The target is the TRAM domain of tRNA-2-methylthio-N(6)-dimethylallyladenosine synthase from Helicobacter pylori.

Target sequence: KLEVGKTHVVLVENRREMDNQIVGFEGRSDTGKFIEVTCKEKRNPGELVKVEIISHSKGRLIAAIKG

Starting minibinder sequence: PESPAERRARNRLAFEAKRLAFQHNIASPAHRQRVAERIRPEVRGLSGREIREITRQIREFIRRMREAGSILSESSRANRVVERLLRILREAQ

In silico complex, binder last:
Amino acid sequence: KLEVGKTHVVLVENRREMDNQIVGFEGRSDTGKFIEVTCKEKRNPGELVKVEIISHSKGRLIAAIKG
Amino acid sequence: PESPAERRARNRLAFEAKRLAFQHNIASPAHRQRVAERIRPEVRGLSGREIREITRQIREFIRRMREAGSILSESSRANRVVERLLRILREAQ
Repeated sequence: KLEVGKTHVVLVENRREMDNQIVGFEGRSDTGKFIEVTCKEKRNPGELVKVEIISHSKGRLIAAIKG
Repeated sequence: PESPAERRARNRLAFEAKRLAFQHNIASPAHRQRVAERIRPEVRGLSGREIREITRQIREFIRRMREAGSILSESSRANRVVERLLRILREAQ
């Protein structure tokens, strides 16, 4: 699907952490897609975040926060 | 005062309600019934104050979806899930 460049609203479901450091978050978009976001900002489950899709791989959409 | 365990239960229920409202493409009558069956037992364990707080959080969440421009803010299917959740909360007060 041609999702790159599109804006989505993501409901944060989980933080992504590595070695006790925030590496991003993940959640479902308002279109039902699972999206992973890499960022240093801490985002809590239940927050809504606007993102832009930058790539996809093997059923996963990768996005960046759209500010 | 609300105990830590009560706060965690309230926050988990509020999160689940938000997640269910966010699922616009599955707002069939069967889905609404499944939502009711999942949520109703958890609401029974809450005080009236806790129920009012969760209701406020759900209404704020819907407002935030509209402000963010989510396509769900315009979805009649998603709105029906929200209406069902709010009715369950209202009936428990």

All structures here are computer models, and all effects on binding are predicted from them rather than measured.

## Variant 1: positions 65 and 82

The variant with M to F at position 65 and V to L at position 82 is predicted to bind worse than the starting design, our initial baseline. In the binder's third helix, M65 rests against target L48, while V82 in the fourth helix has no stable target contact. The mutated binder cannot be placed reliably on the target. A rigid ring may fit poorly where flexible methionine sat, but the two mutations cannot be judged separately. Neither is kept.

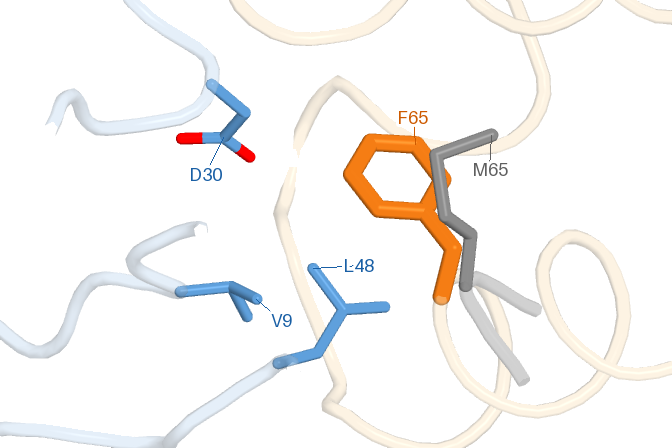
M to F at position 65 near target V9, D30 and L48, with the old side chain gray, the new one orange and target residues blue. These views use one predicted model apiece and draw its polar contacts as dashes; the description keeps to bonds found in a majority of the models.

## Variant 2: positions 22 and 71

With F to N at position 22 and I to V at position 71, predicted affinity declines from the baseline. Binder F22, in the first helix, lies across target V9, V10, L11, S29, D30 and L48. The binder's loop residue I71 touches target D30 and hydrogen-bonds to it through the backbone. No dependable arrangement emerges for the variant. Small, polar asparagine is plausibly a poor cover for this largely hydrophobic patch, though the loop mutation may contribute.

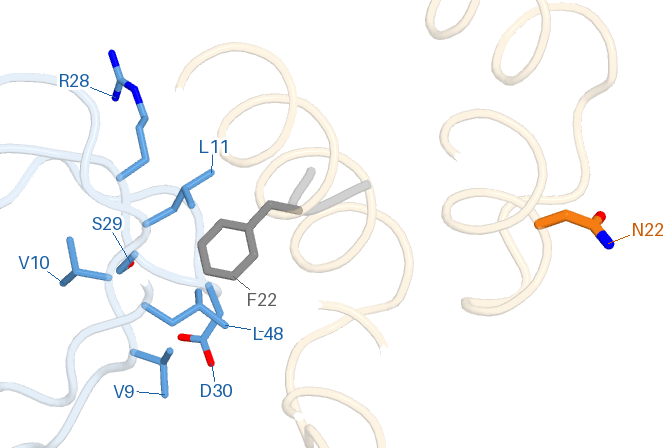
F to N at position 22, overlaid on the earlier pose, with target residues including V9, L11 and L48.

## Variant 3: position 22

Mutating F to Y at position 22 is expected to weaken binding. Tyrosine adds only a hydroxyl to the ring that covers target V9, L11 and L48, yet the binder's placement becomes uncertain. A buried hydroxyl needs both room and a hydrogen-bond partner, and this site may not provide them. The starting design remains the baseline.

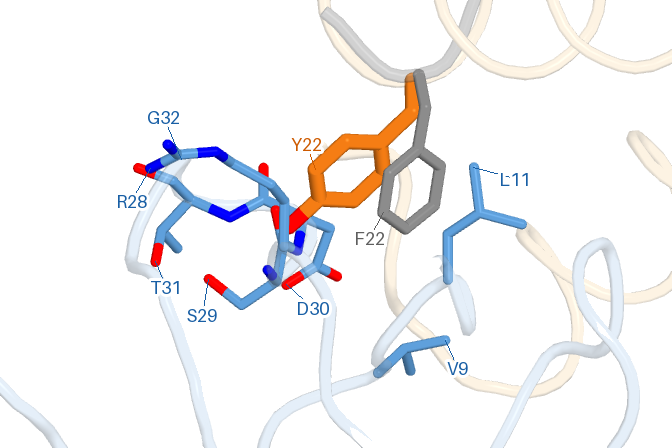
F to Y at position 22, overlaid on the earlier pose, with target V9, L11 and R28 through G32.

## Variant 4: position 72

After L to K at position 72, the modelled binder holds the target more tightly than the baseline does. In the binder's loop, L72 leaned on target D30, whereas K72 makes no lasting contact, so there is no salt bridge to credit.

The interface shifts elsewhere. Binder F15 reaches target L11, and binder Q23 touches target D30 and hydrogen-bonds to the backbone of target S29. Binder H24 loses its bond to the target D30 backbone, while binder F22 and S70 ease off target V10 and V9, respectively. Removing a hydrophobic side chain from beside an acid may let the binder settle differently. This variant becomes the baseline.

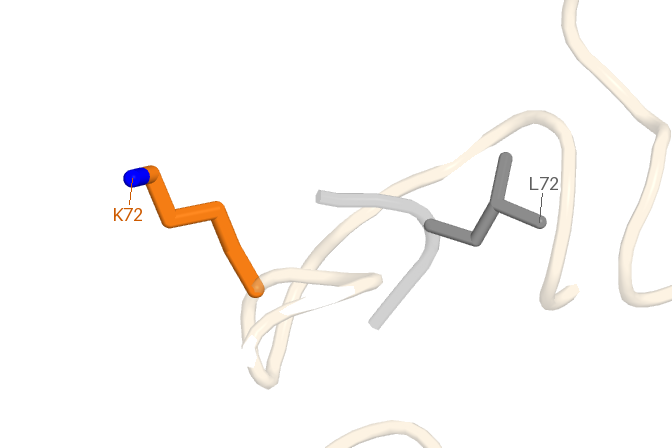
L to K at position 72, with the old binder overlaid on the new pose and no target residue near enough to draw.

## Variant 5: positions 58 and 70

For the binder carrying I to L at position 58 and S to L at position 70, predicted association is favored over the baseline. Position 58, in the third helix, has no persistent target contact with either side chain. In the loop, S70 only grazed target V9, and L70 now packs against it, although binder A68 loses its hold on that valine. Matching leucine to a hydrophobic surface is a plausible explanation, but its effect is not isolated. Both mutations carry forward.

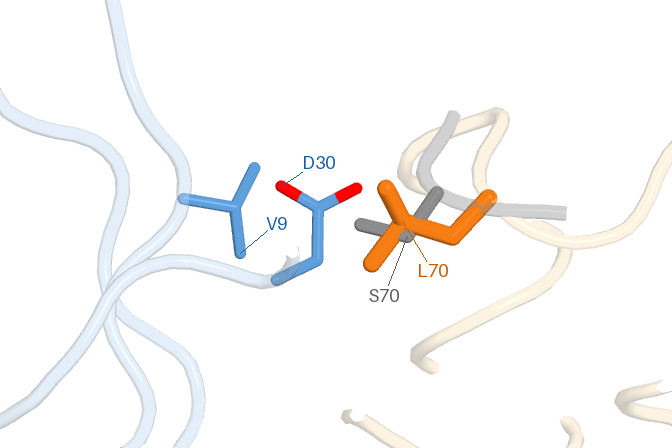
S to L at position 70, beside target V9 and D30.

## Variant 6: position 15

With F to R at position 15, computed recognition of the target is far poorer. From the first helix, F15 spreads over target L11, E13, P45 and G46. Arginine keeps only P45, and binder Q23 loses its hydrogen bond to target S29. One might expect arginine to pair with the acidic target E13, but no such pairing appears. The broad, flat ring seems to matter more here than an opposite charge, and F15 stays.

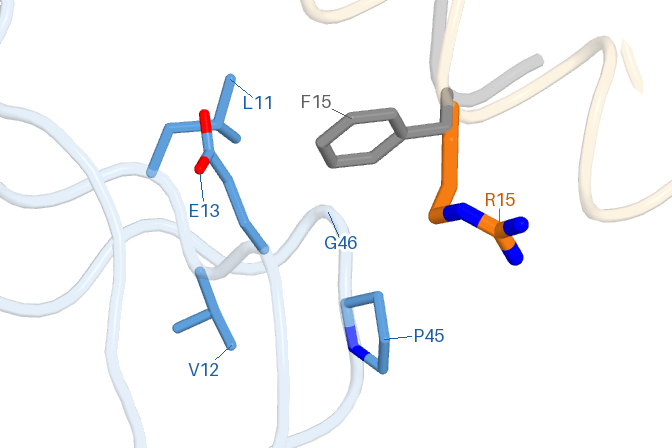
F to R at position 15, with target L11, V12, E13, P45 and G46.

## Variant 7: position 18

The variant with K to S at position 18 is predicted to bind far worse than the baseline. K18, in the first helix, only brushes target L11 and G46, and serine makes no steady contact. Further along the helix, binder Q23 loses both its bond to target S29 and its contact with target D30. The long lysine may help seat this helix, although its own light contacts hardly explain so large a decline.

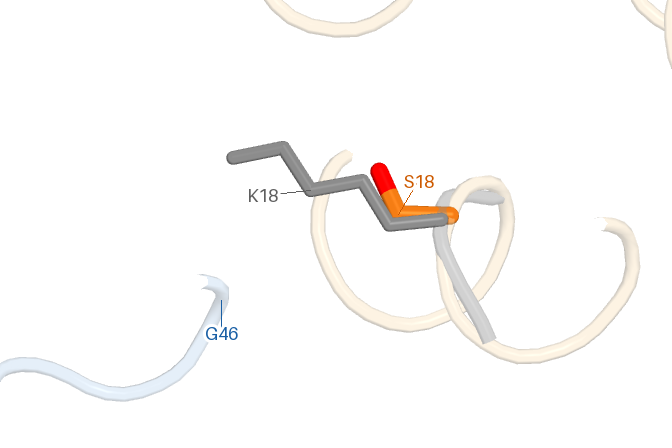
K to S at position 18, near target G46.

## Variant 8: position 61

For F to I at position 61, predicted affinity falls far below the baseline. F61 extends from the third helix onto target L11 and L48. With isoleucine there is no trustworthy model of the complex, so the new contacts are unknown. Isoleucine is hydrophobic too, but it branches close to the backbone, and that shape may be awkward at this point in the helix.

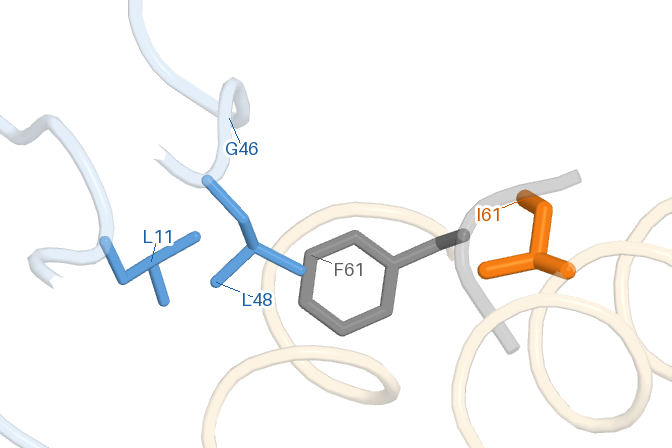
F to I at position 61, with target L11, G46 and L48.

## Variant 9: positions 19 and 61

Combining R to Q at position 19 with F to M at position 61 is expected to weaken binding. In the first helix, Q19 preserves the contact that R19 made with target L11. M61, however, does not maintain the ring's contacts with target L11 and L48. The visible loss is at position 61, but glutamine also removes a charge and shortens the side chain at 19, so either mutation could be responsible.

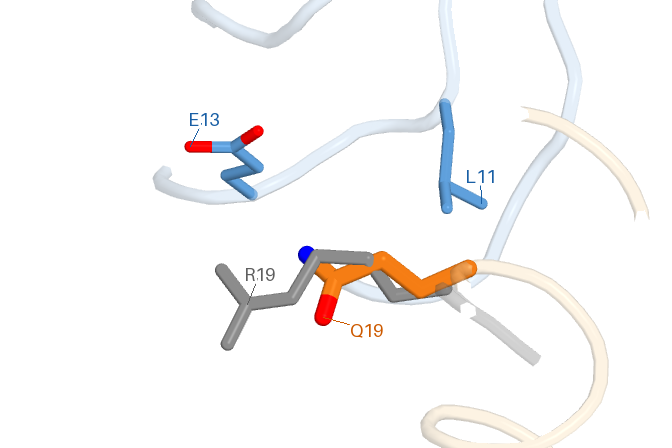
R to Q at position 19, beside target L11 and E13.

## Variant 10: positions 22 and 61

After F to I at position 22 and F to A at position 61, the binder is predicted to hold the target far more loosely than the baseline does. The two rings converged on target L11 and L48 from different helices, and without them the binder finds no convincing position. The smaller side chains probably leave this hydrophobic surface poorly covered, though the share due to each is unknown.

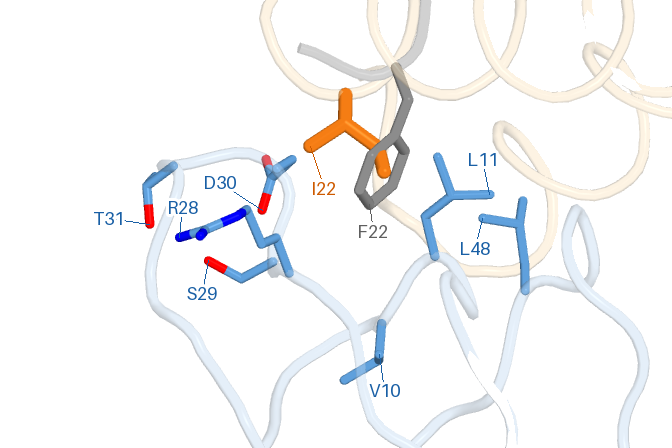
F to I at position 22, overlaid on the earlier pose, with target residues including L11, S29, D30 and L48.

## Variant 11: position 19

For the binder carrying R to V at position 19, computed association is strongly disfavored relative to the baseline. R19 lies against target L11, a reminder that arginine has a hydrocarbon stem useful for packing. The valine variant cannot be positioned with confidence. Valine is short and forms helices less readily, so lost reach or a less stable first helix could account for the result.

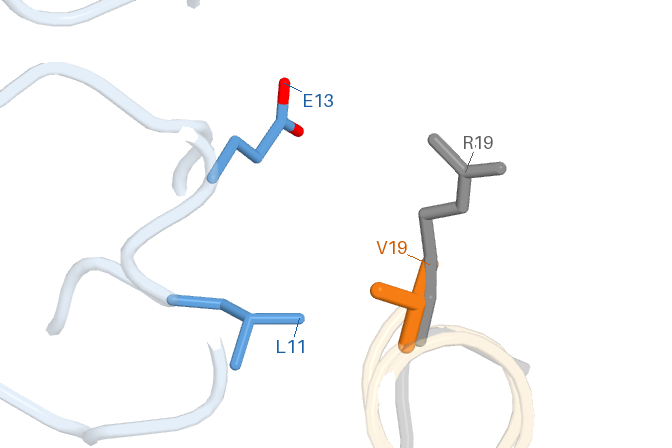
R to V at position 19, overlaid on the earlier pose, with target L11 and E13.

## Variant 12: position 68

With A to L at position 68, predicted recognition of the target improves. A68, in the third helix, scarcely reached target V9. Leucine packs against both V9 and L48 of the target, and binder R64 also comes to rest on L48. The larger side chain appears to fill spare room over the hydrophobic strand surface that binder F22 already occupies in part. This variant becomes the baseline.

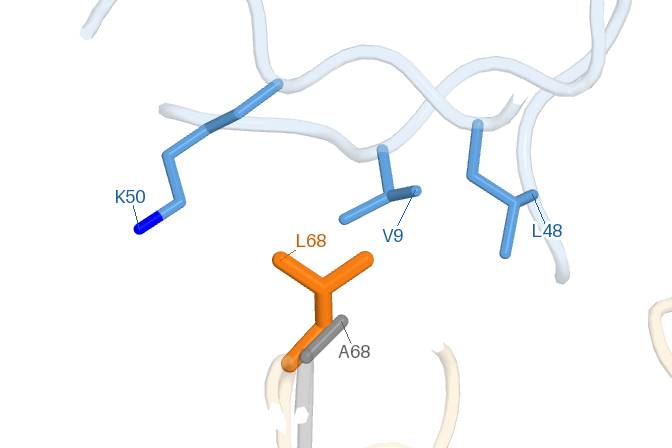
A to L at position 68, with target V9, L48 and K50.

## Variant 13: positions 41 and 50

The variant with P to R at position 41 and E to A at position 50 is predicted to bind better. These positions lie in the binder's second and third helices, and neither touches the target consistently before or after, so contacts do not explain the gain. Proline tends to disrupt helices and alanine favors them, which suggests an effect on the binder's own fold. Both mutations join the baseline.

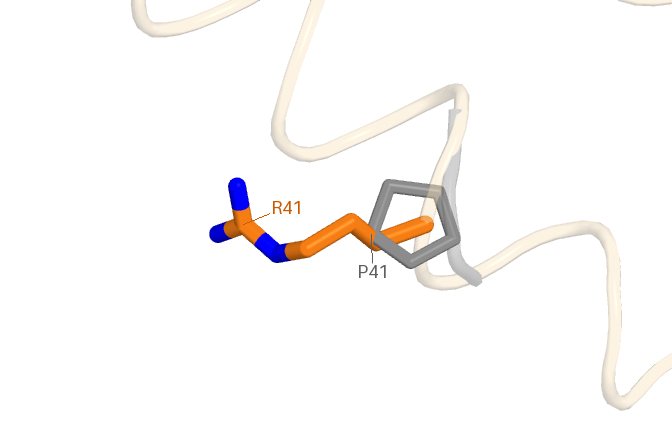
P to R at position 41, with no target residue near enough to draw.

## Variant 14: positions 64 and 70

With R to F at position 64 and L to R at position 70, computed affinity declines. In the baseline, R64 on the third helix packs against target L48 and hydrogen-bonds to its backbone. The phenylalanine side chain cannot make that bond and only skims L48. In the loop, R70 retains contact with target V9 and adds a salt bridge to target D30. Exposed salt bridges compete with water and often yield little, and this one does not rescue the pair. Neither mutation is kept.

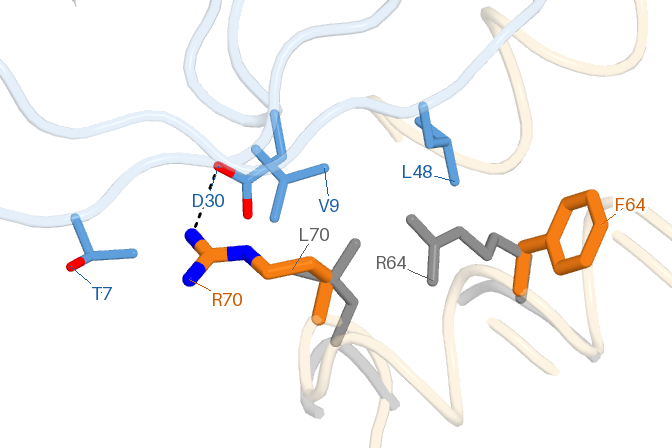
L to R at position 70 and R to F at position 64, with target T7, V9, D30 and L48.

## Variant 15: position 18

Mutating K to V at position 18 is expected to weaken binding greatly. In the current baseline K18 rests on target G46, while the valine variant has no well-defined binding position. Polar serine and hydrophobic valine have now both fared badly here, which points to a need for lysine's length, its charge or both.

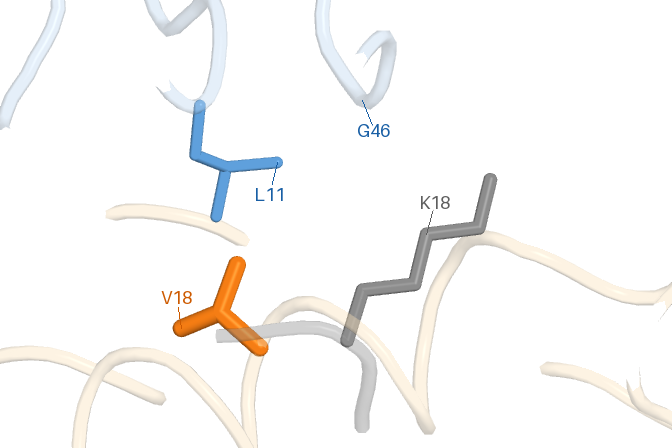
K to V at position 18, near target L11 and G46.

## Variant 16: positions 23 and 61

After Q to I at position 23 and F to D at position 61, the modelled grip on the target is far looser than the baseline's. In the first helix, I23 lacks the amide that bonded to the target S29 backbone, and it only brushes S29 and D30. D61 gives up the contacts with target L11 and L48.

Binder F15 also loses target E13, and binder L68 loses target V9. A new hydrogen bond from binder K18 to the target G46 backbone and a contact between binder L70 and target D30 do not compensate. Both the missing amide and a charge near hydrophobic surface may be costly.

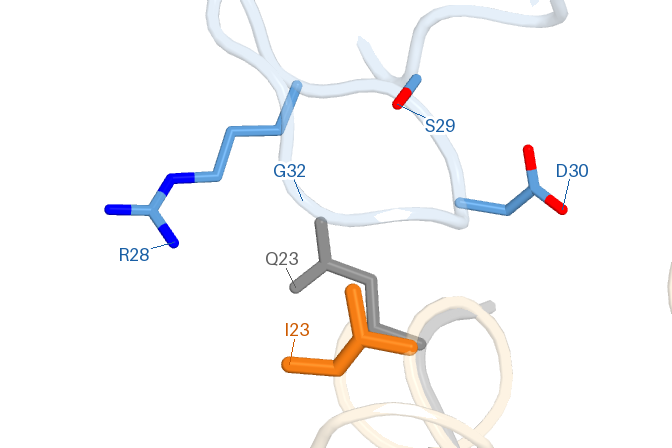
Q to I at position 23, with target R28, S29, D30 and G32.

## Variant 17: position 61

For the binder carrying F to N at position 61, predicted association is on par with the baseline. Asparagine gives up the ring's packing on target L11 and L48, making only glancing contact with G46 and L48. Meanwhile, binder K18 gains a hydrogen bond to the target G46 backbone and binder F22 reaches target V10, which may offset the loss. Given the result with isoleucine, hydrophobicity alone is a poor guide at this position. The baseline keeps F61.

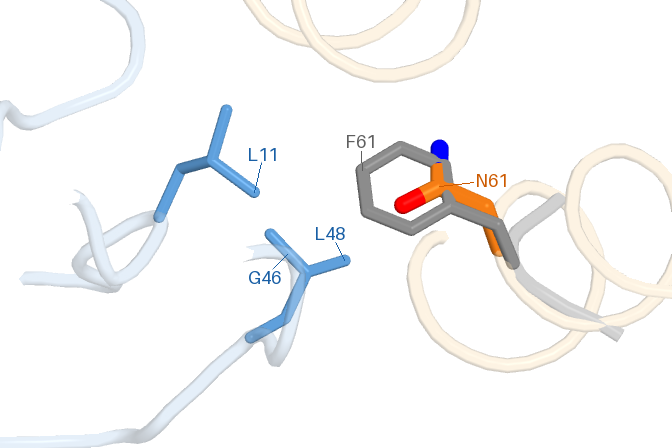
F to N at position 61, with target L11, G46 and L48.

## Variant 18: positions 18 and 22

With K to Q at position 18 and F to A at position 22, predicted recognition is far poorer. The binder adopts a different pose, in which Q18 leaves target G46 and grazes L11 and E13. A22 touches target G46 instead of the broad patch that F22 covered. This fits a role for F22 in anchoring the orientation, although the loss of K18 may matter as well.

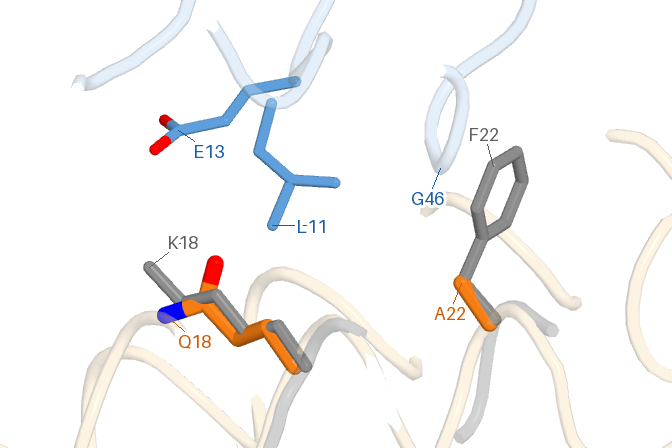
F to A at position 22 and K to Q at position 18, with the old binder overlaid on the new pose near target L11, E13 and G46.

## Variant 19: position 70

The variant with L to F at position 70 is predicted to bind about as well as the baseline. From the loop, phenylalanine keeps leucine's contact with target V9 and also touches target D30. Leucine may already cover the useful hydrophobic surface, leaving little to gain from laying a ring against an acid. L70 stays.

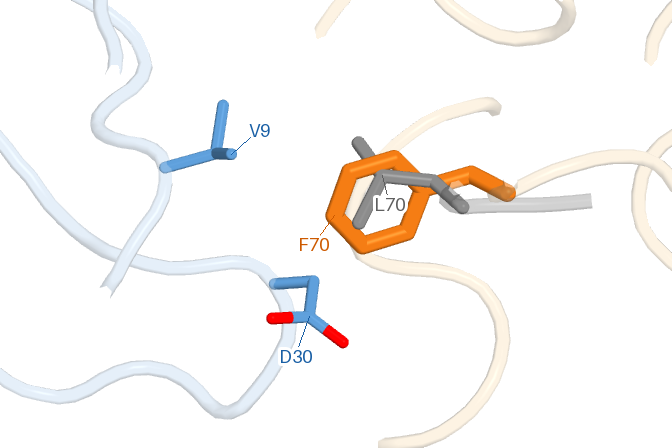
L to F at position 70, beside target V9 and D30.

## What the target asks of a binder

The best design is variant 13, which is predicted to bind far better than the start and has a confidently modelled interface. It carries P to R at position 41, E to A at position 50, I to L at position 58, A to L at position 68, S to L at position 70 and L to K at position 72.

Final sequence: PESPAERRARNRLAFEAKRLAFQHNIASPAHRQRVAERIRREVRGLSGRAIREITRQLREFIRRMRELGLIKSESSRANRVVERLLRILREAQ

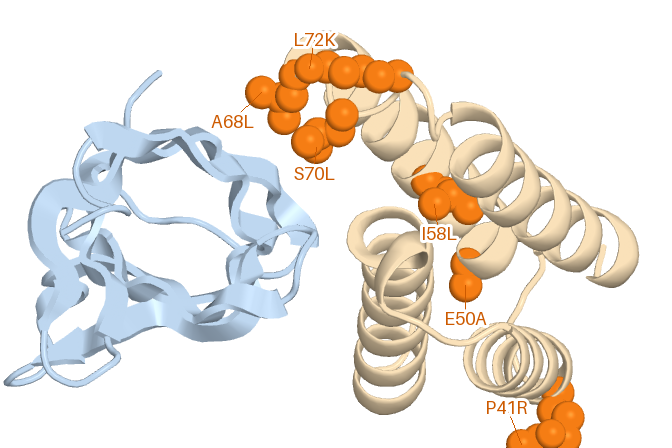
The whole final complex, with the target pale blue, the binder pale orange and side chains that differ from the start as orange spheres.

The predictions favor a binder that covers the hydrophobic strand surface of target V9, L11 and L48. The binder's first helix carries much of the interface, with phenylalanine at 22 over that patch and phenylalanine at 15 spanning target L11, E13, P45 and G46. Long side chains are favored between them, lysine at 18 and arginine at 19. Binder Q23 supplies a hydrogen bond to the target S29 backbone, and binder I26, which is not varied, rests on target T31.

From the third helix and following loop, the models favor leucine at 68 over target V9 and L48, and accept leucine or phenylalanine at 70. Binder R64 bonds to the target L48 backbone. Position 61 accepts phenylalanine or asparagine, and lysine is preferred to leucine at 72 despite having no steady contact.

The predictions argue against tyrosine at 22, arginine at 15, serine or valine at 18, valine at 19 and isoleucine at 61. Every paired mutation that shrinks F22 also fares worse. An added salt bridge or extra contact is no assurance of better predicted binding, so each should be weighed against the packing and backbone hydrogen bonds lost with it.